Design review: a 66-residue minibinder against a PfkB-family carbohydrate kinase

The most distinctive residue of this site was a helical lysine set among greasy neighbors. The starting binder laid a leucine and a valine against it and paired its charge with a glutamate. The target was Carbohydrate kinase PfkB domain-containing protein, and the sequence shown may be only one domain of it. All structures and binding outcomes below were computed, not measured.

Target sequence: MKQERMAEKILPCMPFLDFFMPNLEEAQMITGLSDPEQMCSFFLEAGAKHVVLKMGARGSLLIGADGSRVRVPAFKVEVVDTTGCGDAWSAGFIAGLSRNLSLSEAAHLGSACGSLVASGLGSDAGIIDYESTQLFMATTPTLPLLD

Starting design: MSEEDRILVDLLASMYKESIATAAVAPASPGSPRDLAKVAEIIEDVAEELEPEAREELRRRLRELQ

This is the structural model for those sequences.
Amino acid sequence: MKQERMAEKILPCMPFLDFFMPNLEEAQMITGLSDPEQMCSFFLEAGAKHVVLKMGARGSLLIGADGSRVRVPAFKVEVVDTTGCGDAWSAGFIAGLSRNLSLSEAAHLGSACGSLVASGLGSDAGIIDYESTQLFMATTPTLPLLD
Amino acid sequence: MSEEDRILVDLLASMYKESIATAAVAPASPGSPRDLAKVAEIIEDVAEELEPEAREELRRRLRELQ
Repeated sequence: MKQERMAEKILPCMPFLDFFMPNLEEAQMITGLSDPEQMCSFFLEAGAKHVVLKMGARGSLLIGADGSRVRVPAFKVEVVDTTGCGDAWSAGFIAGLSRNLSLSEAAHLGSACGSLVASGLGSDAGIIDYESTQLFMATTPTLPLLD
Repeated sequence: MSEEDRILVDLLASMYKESIATAAVAPASPGSPRDLAKVAEIIEDVAEELEPEAREELRRRLRELQ
């Protein structure tokens, strides 16, 4: 499926979404762009209220139509298997929203959940042990943010 | 099923799952129409255009969310 056909099928949903949370490969495939901020702008212009671009070891970028901007690092872990990391990121983020955390705090929680799953220690099913995740965040260094 | 169809199915299913989960725990963003029924309608229209294997997989994942 070419980039134009993928975009044609996905973009009609944008106006009805509070959060659109693609990974980097998905966003590149839909937009045909190389720059993360331009990819986010593409989806915002299509109508999404917030876009989260998940970039693995490069961390994540959240940009809102309201001008919000959050840049979040990945945690430094020994990667075992990245299967389910994106789902875990999203589940952690949504758990943060349910606890009335800020977008920045919720995104950091998402990053922790994604990193835990990548290392074989977390769950991508949306089951969050909040206290153990907070301990992980407090004791685990993050990877450098590369622009 | 092709790689591109698998990616599309995964993205649509995740997008819908995340939308449902967000709606359960947070109010709509200011100015957001948040219309899960419309999102589901668009996804089903996409499913009709997919090859049978991809269509059935997408529908299976959507049923598990309901």

That lysine was the target's K9. Beside it, the target's M6, I10 and M29 offered hydrophobic surface, and a loop running from F16 to F20 offered aromatic rings with one acid, D18, among them. The binder's helix 1 covered most of this through I7, L8, L11, L12 and M15, and farther along through E18, A21, T22 and V25. Its helix 2 placed D35, K38, V39 and I42 near the target's F16, and V46 and E49 at K9. Each mutant below was built on the best design so far, which at the outset was the starting design.

1. The mutant E4D/L11F/V39L changed two positions on helix 1 and one on helix 2. Binder E4 had only brushed the target's M6, L11 had packed on the target's I10, F20 and E26, and V39 had rested on F16. Scoring E4D/L11F/V39L suggested essentially unchanged binding to the target, so the starting design stayed the best design so far. F11 kept the old contacts and added the target's M6, P22 and I30, while D4 met M1 and L39 met C13 and L17. The larger ring found more surface, and the contacts do not show why this brought no predicted gain.

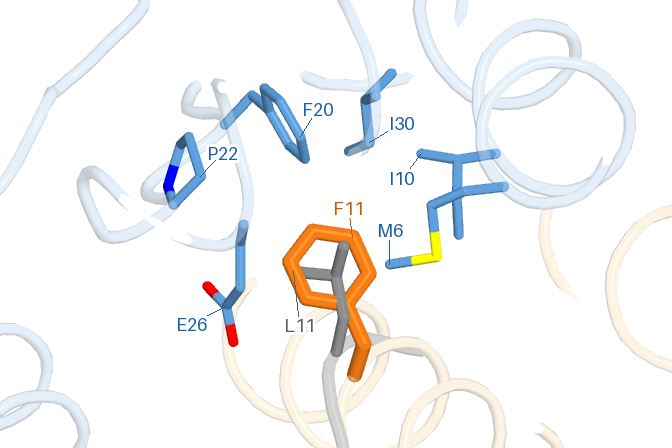
L11F on binder helix 1, with the old side chain in gray, the new one in orange and the target's M6, I10, F20, P22, E26 and I30 in blue. These views use one predicted model apiece and draw its polar contacts as dashes; the discussion ignores those that don't recur across predictions.

2. The mutant L8R/S19Q/R34F came next. On helix 1, L8 had packed on the target's M6, K9 and I10, and S19 had sat loosely near L17. On helix 2, R34 had formed a salt bridge with the target's D18. Predicted affinity was flagged sharply down, and the starting design was kept. R8 held M6 and gained M29 but left K9 and I10, the Q19 side chain hydrogen-bonded to the backbone of F16, and F34 found no lasting contact. A likely reason is charge: an arginine replaced a greasy residue near a lysine, and D18 lost its basic partner. The two effects cannot be separated.

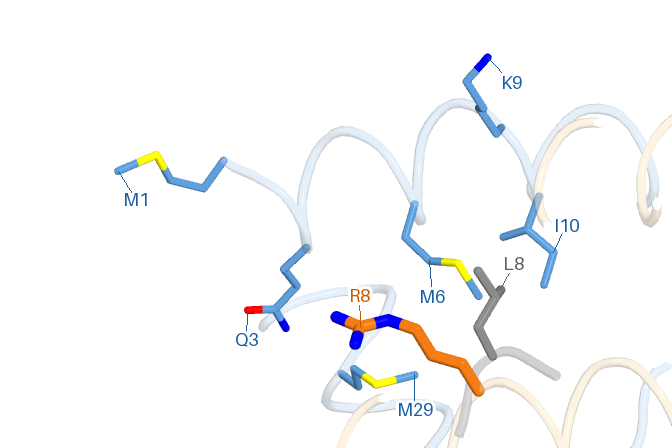
L8R, shown with the target's M1, Q3, M6, K9, I10 and M29.

3. The mutant L11V/S14N/V25A/D35N trimmed two hydrophobic residues on helix 1 and altered two polar ones. L11 had packed on the target's I10, F20 and E26, S14 had grazed D87, V25 had touched S98, and D35 on helix 2 had lain against F16. The model said L11V/S14N/V25A/D35N strengthened the interface with the target, and all four mutations were carried forward as the best design so far. Every mutated position kept its former contacts. Elsewhere, binder E18 no longer sat close to the like-charged D87, which may have helped, but the contacts explain little and no single mutation can be credited.

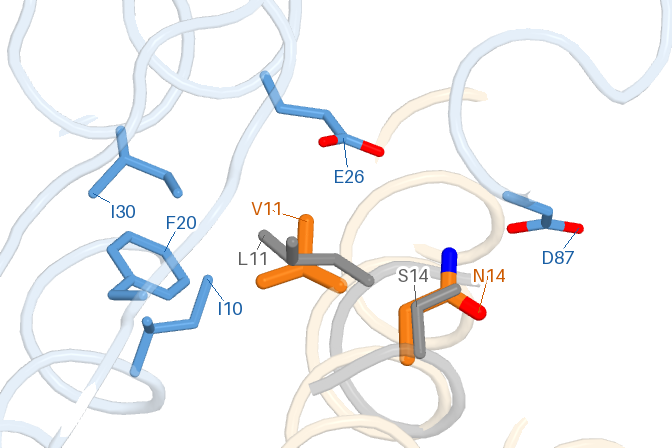
L11V and S14N, shown with the target's I10, F20, E26, I30 and D87.

4. The mutant L8Y/E18V/S32D altered helix 1 twice and the start of helix 2 once. L8 had packed on the target's M6, K9 and I10, E18 had packed on M21 and S90 with a hydrogen bond to S90, and S32 had hovered near D18. Scoring L8Y/E18V/S32D suggested poorer binding to the target, and the previous best was retained. The Y8 side chain hydrogen-bonded to the backbone of Q3 and packed on M6, I10 and M29, but K9 was lost. V18 kept only M21, and D32 touched nothing steadily. Valine cannot hydrogen-bond through its side chain, so the lost S90 interaction may have contributed.

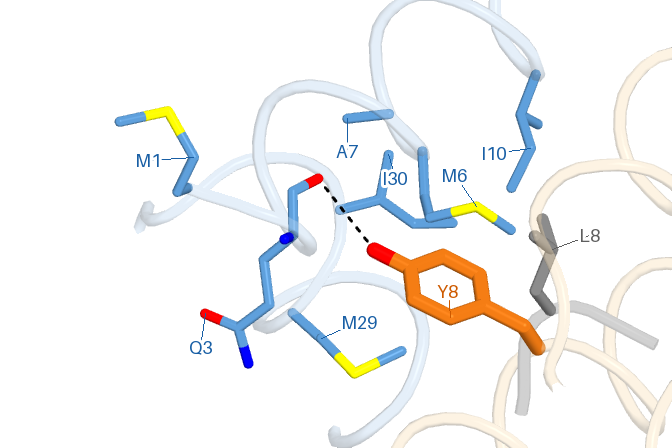
L8Y, shown with the target's M1, Q3, M6, A7, I10, M29 and I30.

5. The mutant V11L/K17R/T22V stayed on helix 1. V11 had packed on the target's I10, F20 and E26, K17 had come only loosely near D87, and T22 had packed on F19 and I94. Predicted affinity was flagged flat, and the best design so far did not change. L11 exchanged F20 for I30, R17 formed a salt bridge with D87, and V22 kept both of its contacts. Binder E18 again sat close to the like-charged D87, which might have offset the benefit of the new salt bridge.

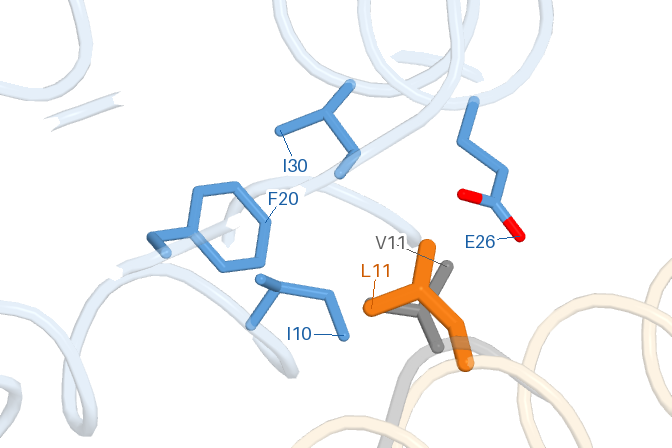
V11L, shown with the target's I10, F20, E26 and I30.

6. The mutant I7F/T22V/K38R combined two helix 1 mutations with one on helix 2. I7 had packed on the target's M6 and M29, T22 on F19 and I94, and K38 on F16. The model said I7F/T22V/K38R strengthened the interface with the target, and all three mutations entered the best design so far. F7 reached the target's M1, M6, I10, E26, M29 and I30, while V22 and R38 kept the contacts of the residues they replaced. The broad aromatic surface among methionines and isoleucines is the likeliest source of the predicted gain, though the three mutations were not tested apart.

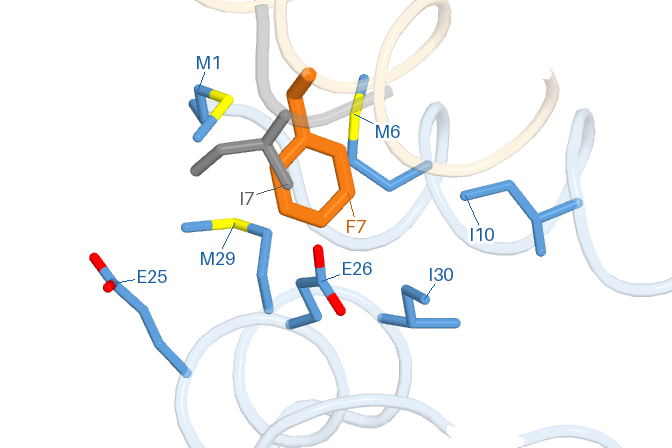
I7F, shown with the target's M1, M6, I10, E25, E26, M29 and I30.

7. The mutant F7Y/E18T/N35L followed. F7 had covered the target's M1, M6, I10, E26, M29 and I30, E18 had packed on M21 and S90 with a hydrogen bond to S90, and N35 on helix 2 had packed on F16. Scoring F7Y/E18T/N35L suggested poorer binding to the target, so the design with F7 was kept. Y7 hydrogen-bonded to E25 and packed on E25 and M29, giving up most of the greasy patch. T18 held only M21, and L35 stayed on F16. The added hydroxyl probably drew the ring toward polar surface, although the loss at S90 may also have counted.

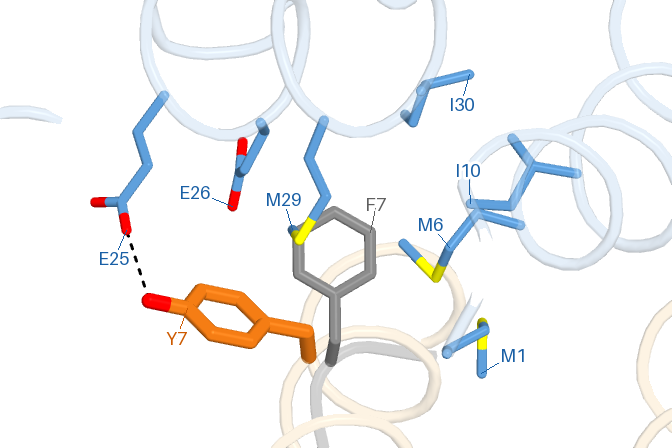
F7Y, shown with the target's M1, M6, I10, E25, E26, M29 and I30.

8. The mutant E4Y/F7E/S19M/V39F made four changes. E4 had packed on the target's M1 and M6, bridged to R5 and hydrogen-bonded to the backbone of K2. F7 had filled the greasy patch, S19 had grazed L17, and V39 on helix 2 had lightly touched C13, F16 and L17. Predicted affinity was flagged far down, and the best design so far stood. Y4 packed on K2, R5 and M6, and E7 kept only M29. M19 gained F16 and L17, and F39 packed on C13 and L17. Putting a charge where a phenylalanine had met hydrophobic side chains is a plausible main cost, but binder D5 also lost its salt bridge with R5.

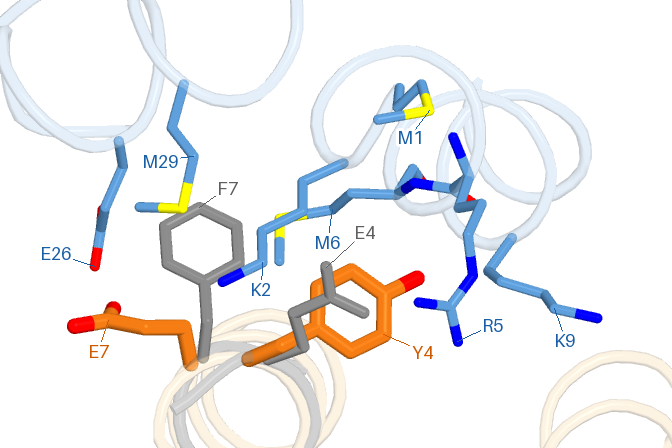
E4Y and F7E, shown with the target's M1, K2, R5, M6, K9, E26 and M29.

9. The mutant E3P/E18D/V39I/A40G touched both helices. E3 had brushed the target's M1, E18 had packed on M21 and S90 with a hydrogen bond to S90, V39 had lightly touched C13, F16 and L17, and A40 had faced no target residue. The model said E3P/E18D/V39I/A40G left the interface with the target about as strong as before, and none of the mutations was adopted. D18 kept M21 but lost S90, I39 packed on F16 and L17, and positions 3 and 40 behaved as before. The shorter acid probably could not reach S90, and the firmer packing of I39 may have compensated.

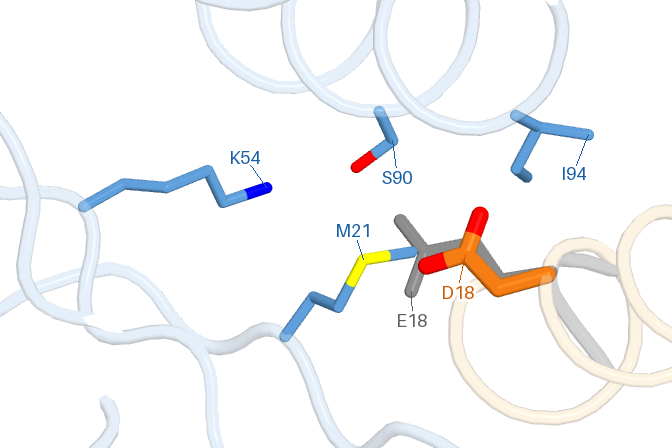
E18D, shown with the target's M21, K54, S90 and I94.

10. The mutant E3A/M15I/K17R worked along helix 1. E3 had brushed the target's M1, M15 had packed on C13, L17 and F20, and K17 had made no steady contact. Scoring E3A/M15I/K17R suggested unchanged binding to the target, and the best design so far was kept. I15 held L17 and F20 but not C13, R17 formed a salt bridge with D87, and A3 touched nothing. Isoleucine is still hydrophobic, which probably let it stand in for methionine.

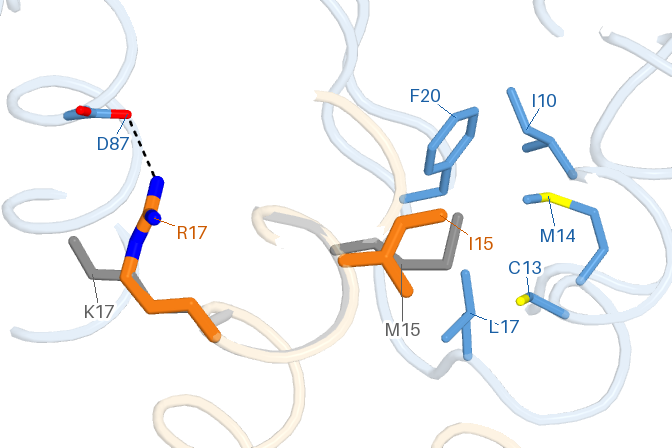
M15I and K17R, shown with the target's I10, C13, M14, L17, F20 and D87.

11. The mutant E3A/M15I/E64A paired two helix 1 mutations with one on helix 3. M15 had packed on the target's C13, L17 and F20, E3 had brushed M1, and E64 had been clear of the target. Predicted affinity was flagged flat, and the best design so far remained in place. I15 retained all three contacts, A3 still brushed M1, and A64 stayed clear. With the contacts preserved, a flat prediction is unsurprising.

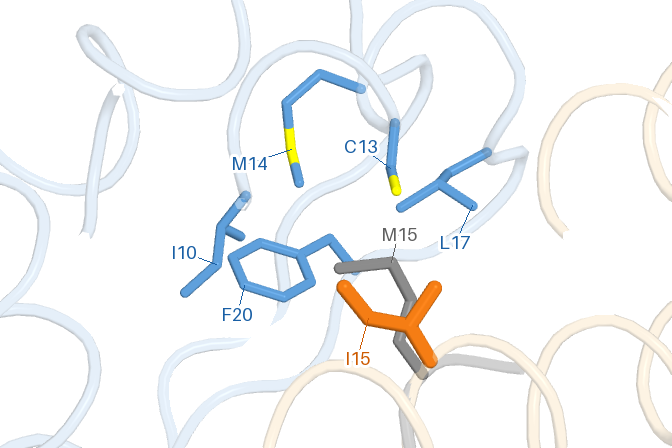
M15I, shown with the target's I10, C13, M14, L17 and F20.

12. The mutant M15I/K17R/G31Q added a loop mutation. M15 had packed on the target's C13, L17 and F20, while K17 and G31 had made no steady contact. The model said M15I/K17R/G31Q left the interface with the target intact, neither clearly stronger nor weaker, and the best design so far was unchanged. I15 kept its contacts, R17 bridged to D87, and Q31 touched nothing. The extra salt bridge may have been too exposed to water to add much.

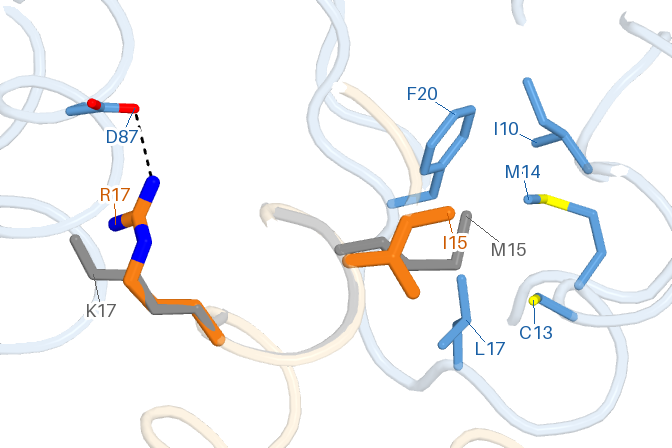
M15I and K17R, shown with the target's I10, C13, M14, L17, F20 and D87.

13. The mutant D5L/L8F/E49F changed two residues on helix 1 and one on helix 2. D5 had formed a salt bridge with the target's R5, L8 had packed on M6, K9 and I10, and E49 had bridged to K9. Scoring D5L/L8F/E49F suggested much poorer binding to the target, so all three original residues were retained. F8 kept every contact of L8, but L5 found none and F49 only skimmed K9. Binder E4 also lost R5 and M6, and F7 lost I10. Removing two acids that faced basic residues is the likeliest reason.

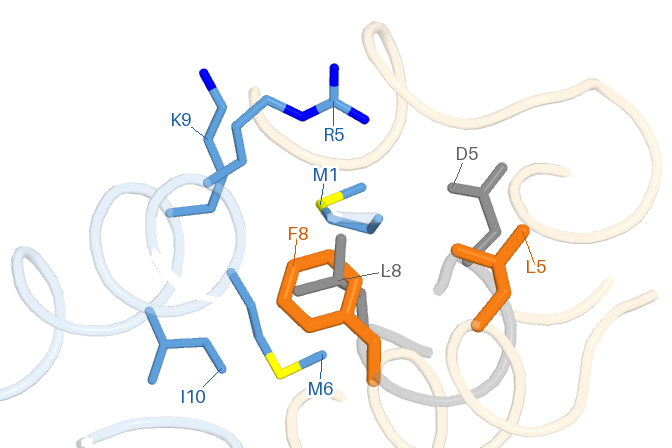
D5L and L8F, shown with the target's M1, R5, M6, K9 and I10.

14. The mutant E4D/L8I/S29N made three conservative changes. E4 had packed on the target's M1 and M6, bridged to R5 and hydrogen-bonded to the backbone of K2. L8 had packed on M6, K9 and I10, and S29, in the loop after helix 1, had hydrogen-bonded to D18. Predicted affinity was flagged flat, and the best design so far was kept. D4 bridged to K2 instead of R5 and still packed on M6, I8 lost only I10, and N29 kept the hydrogen bond to D18. Each replacement preserved the character of the original, which probably explains the tolerance.

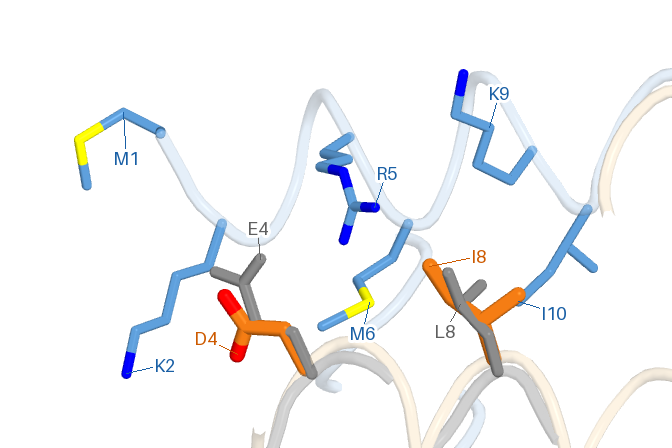
E4D and L8I, shown with the target's M1, K2, R5, M6, K9 and I10.

15. The mutant D5W/L8Y/M15L/A21I placed four mutations on helix 1. D5 had bridged to the target's R5, L8 had packed on M6, K9 and I10, M15 on C13, L17 and F20, and A21 on I94. The model said D5W/L8Y/M15L/A21I greatly weakened the interface with the target, and none was carried forward. L15 and I21 kept their contacts, Y8 lost K9, and W5 made no steady contact. Binder E4 lost R5 and M6, and F7 lost I10. An uncharged tryptophan could not replace the acid facing R5, which probably mattered most.

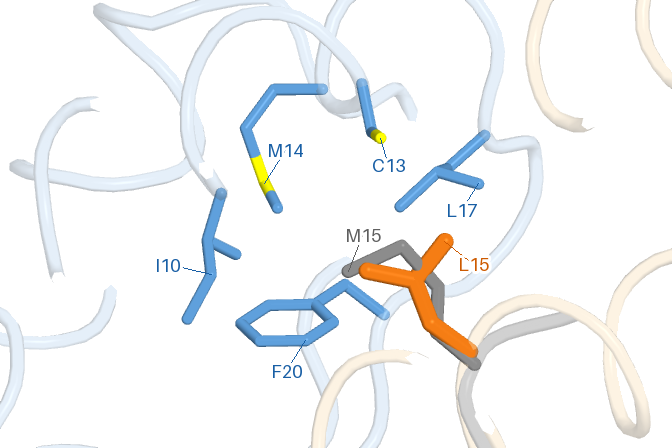
M15L, shown with the target's I10, C13, M14, L17 and F20.

16. The mutant L8N/L12F/V46H/E49H gathered around K9. L8 had packed on the target's M6, K9 and I10, L12 on I10, and V46 on K9, while E49 had formed a salt bridge with K9. Scoring L8N/L12F/V46H/E49H suggested poorer binding to the target, and the best design so far was kept. F12 widened its reach to M6, K9 and I10, and H46 stayed on K9, but N8 held only M6 and H49 lost K9. Binder E4 and D5 both lost their bridges to R5. Lost charge pairing and a polar residue at position 8 fit the decline, without showing which weighed more.

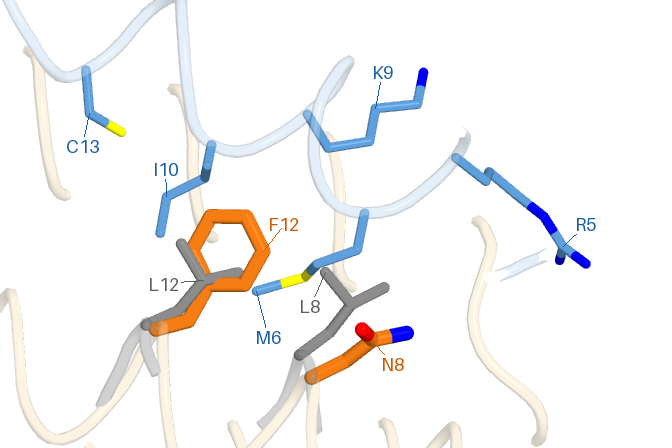
L8N and L12F, shown with the target's R5, M6, K9, I10 and C13.

17. The mutant L8I/E18Q/I42M paired two helix 1 mutations with one on helix 2. L8 had packed on the target's M6, K9 and I10, E18 had packed on M21 and S90 with a hydrogen bond to S90, and I42 had packed on P12, C13 and F16. Predicted affinity was flagged down, and the best design so far stayed as it was. I8 lost I10, but Q18 and M42 kept every contact, and binder V11 and V39 even gained F20 and F16. The contacts do not explain the decline.

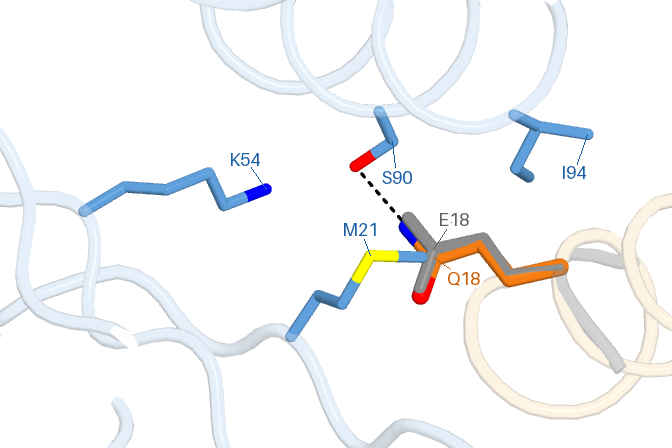
E18Q, shown with the target's M21, K54, S90 and I94.

18. The mutant V11S/R38A/V39I changed one residue on helix 1 and two on helix 2. V11 had packed on the target's I10 and E26, R38 on F16, and V39 had lightly touched C13, F16 and L17. The model said V11S/R38A/V39I left the interface with the target much as it was, and no mutation was adopted. S11 exchanged its packing for a hydrogen bond to E26, A38 still met F16, and I39 packed on F16 and L17. The new hydrogen bond and firmer packing may have balanced the lost hydrophobic contact.

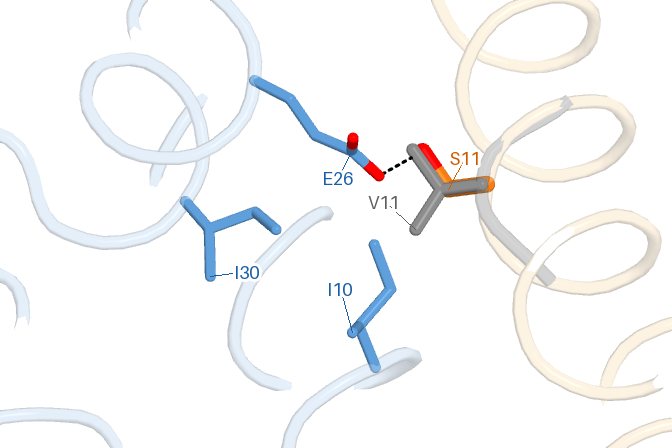
V11S, shown with the target's I10, E26 and I30.

19. The mutant D5W/V11K/A25L altered three helix 1 positions. D5 had bridged to the target's R5, V11 had packed on I10 and E26, and A25 on L97 and S98. Scoring D5W/V11K/A25L suggested much poorer binding to the target, and the best design so far was retained. K11 bridged to E26 and packed on F20 and P22 but left I10, L25 added I94, and W5 found no steady contact. Binder E4 again lost R5 and M6, and F7 lost I10. The missing acid at position 5 probably outweighed the new salt bridge.

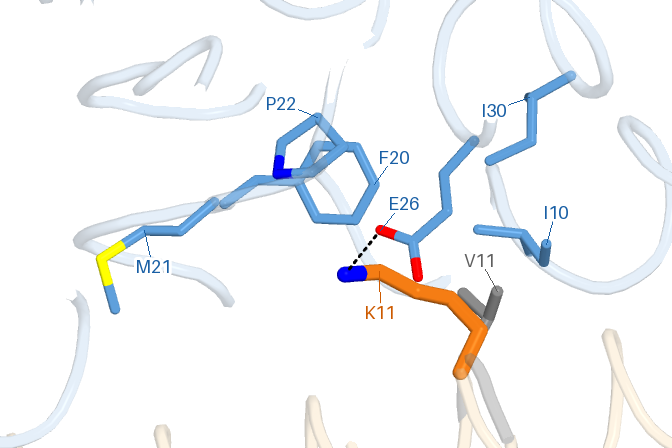
V11K, shown with the target's I10, F20, M21, P22, E26 and I30.

The overall best was the mutant from paragraph 6. Relative to the starting design it carried I7F/L11V/S14N/T22V/V25A/D35N/K38R, and it was predicted to bind better than that design, with a confidently modelled interface.

Best design: MSEEDRFLVDVLANMYKESIAVAAAAPASPGSPRNLARVAEIIEDVAEELEPEAREELRRRLRELQ

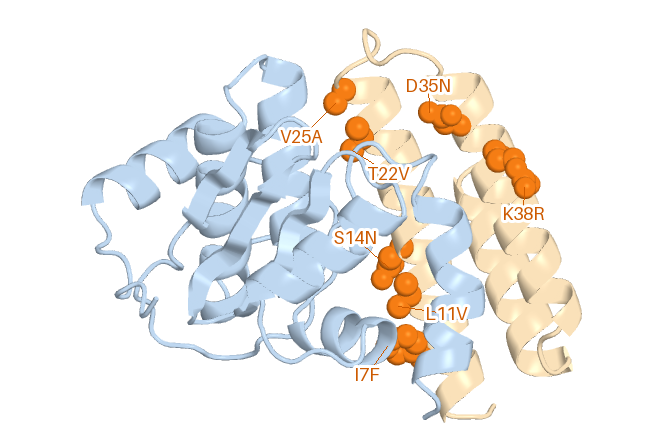
The whole complex of the best design, with the target in pale blue, the binder in pale orange and the side chains that differ from the start as orange spheres.

What this target wants from a binder, as far as the predictions go, is a greasy helix flanked by acids. Position 7 favored phenylalanine against the target's M1, M6, I10 and M29; the mutants with tyrosine or glutamate there were predicted to be weaker. Position 8 favored leucine on M6, K9 and I10. Isoleucine gave one flat and one poorer result, and arginine, asparagine, tyrosine and phenylalanine appeared only in weaker mutants, always with other changes.

The basic residues wanted acids. All three mutants that replaced D5, which faced the target's R5, fell far, and both that replaced E49, which faced K9, also declined. Position 4 tolerated aspartate in place of glutamate. At position 18, an acid looked safest beside M21 and S90: aspartate was tolerated, while valine, threonine and glutamine each came in poorer mutants.

Other positions were more forgiving. Position 15 accepted isoleucine for methionine against L17 and F20. Position 11 accepted several small or hydrophobic residues, but its lysine came in a much poorer mutant. Arginine at position 17 repeatedly bridged to D87 without a predicted gain. Near F16, position 38 did not need a long side chain, and position 39 accepted leucine or isoleucine. The predictions therefore favor keeping the greasy core and its acids, and avoiding charge at position 7 or neutral residues at position 5. Because the mutations were tested in groups, each of these preferences remains provisional.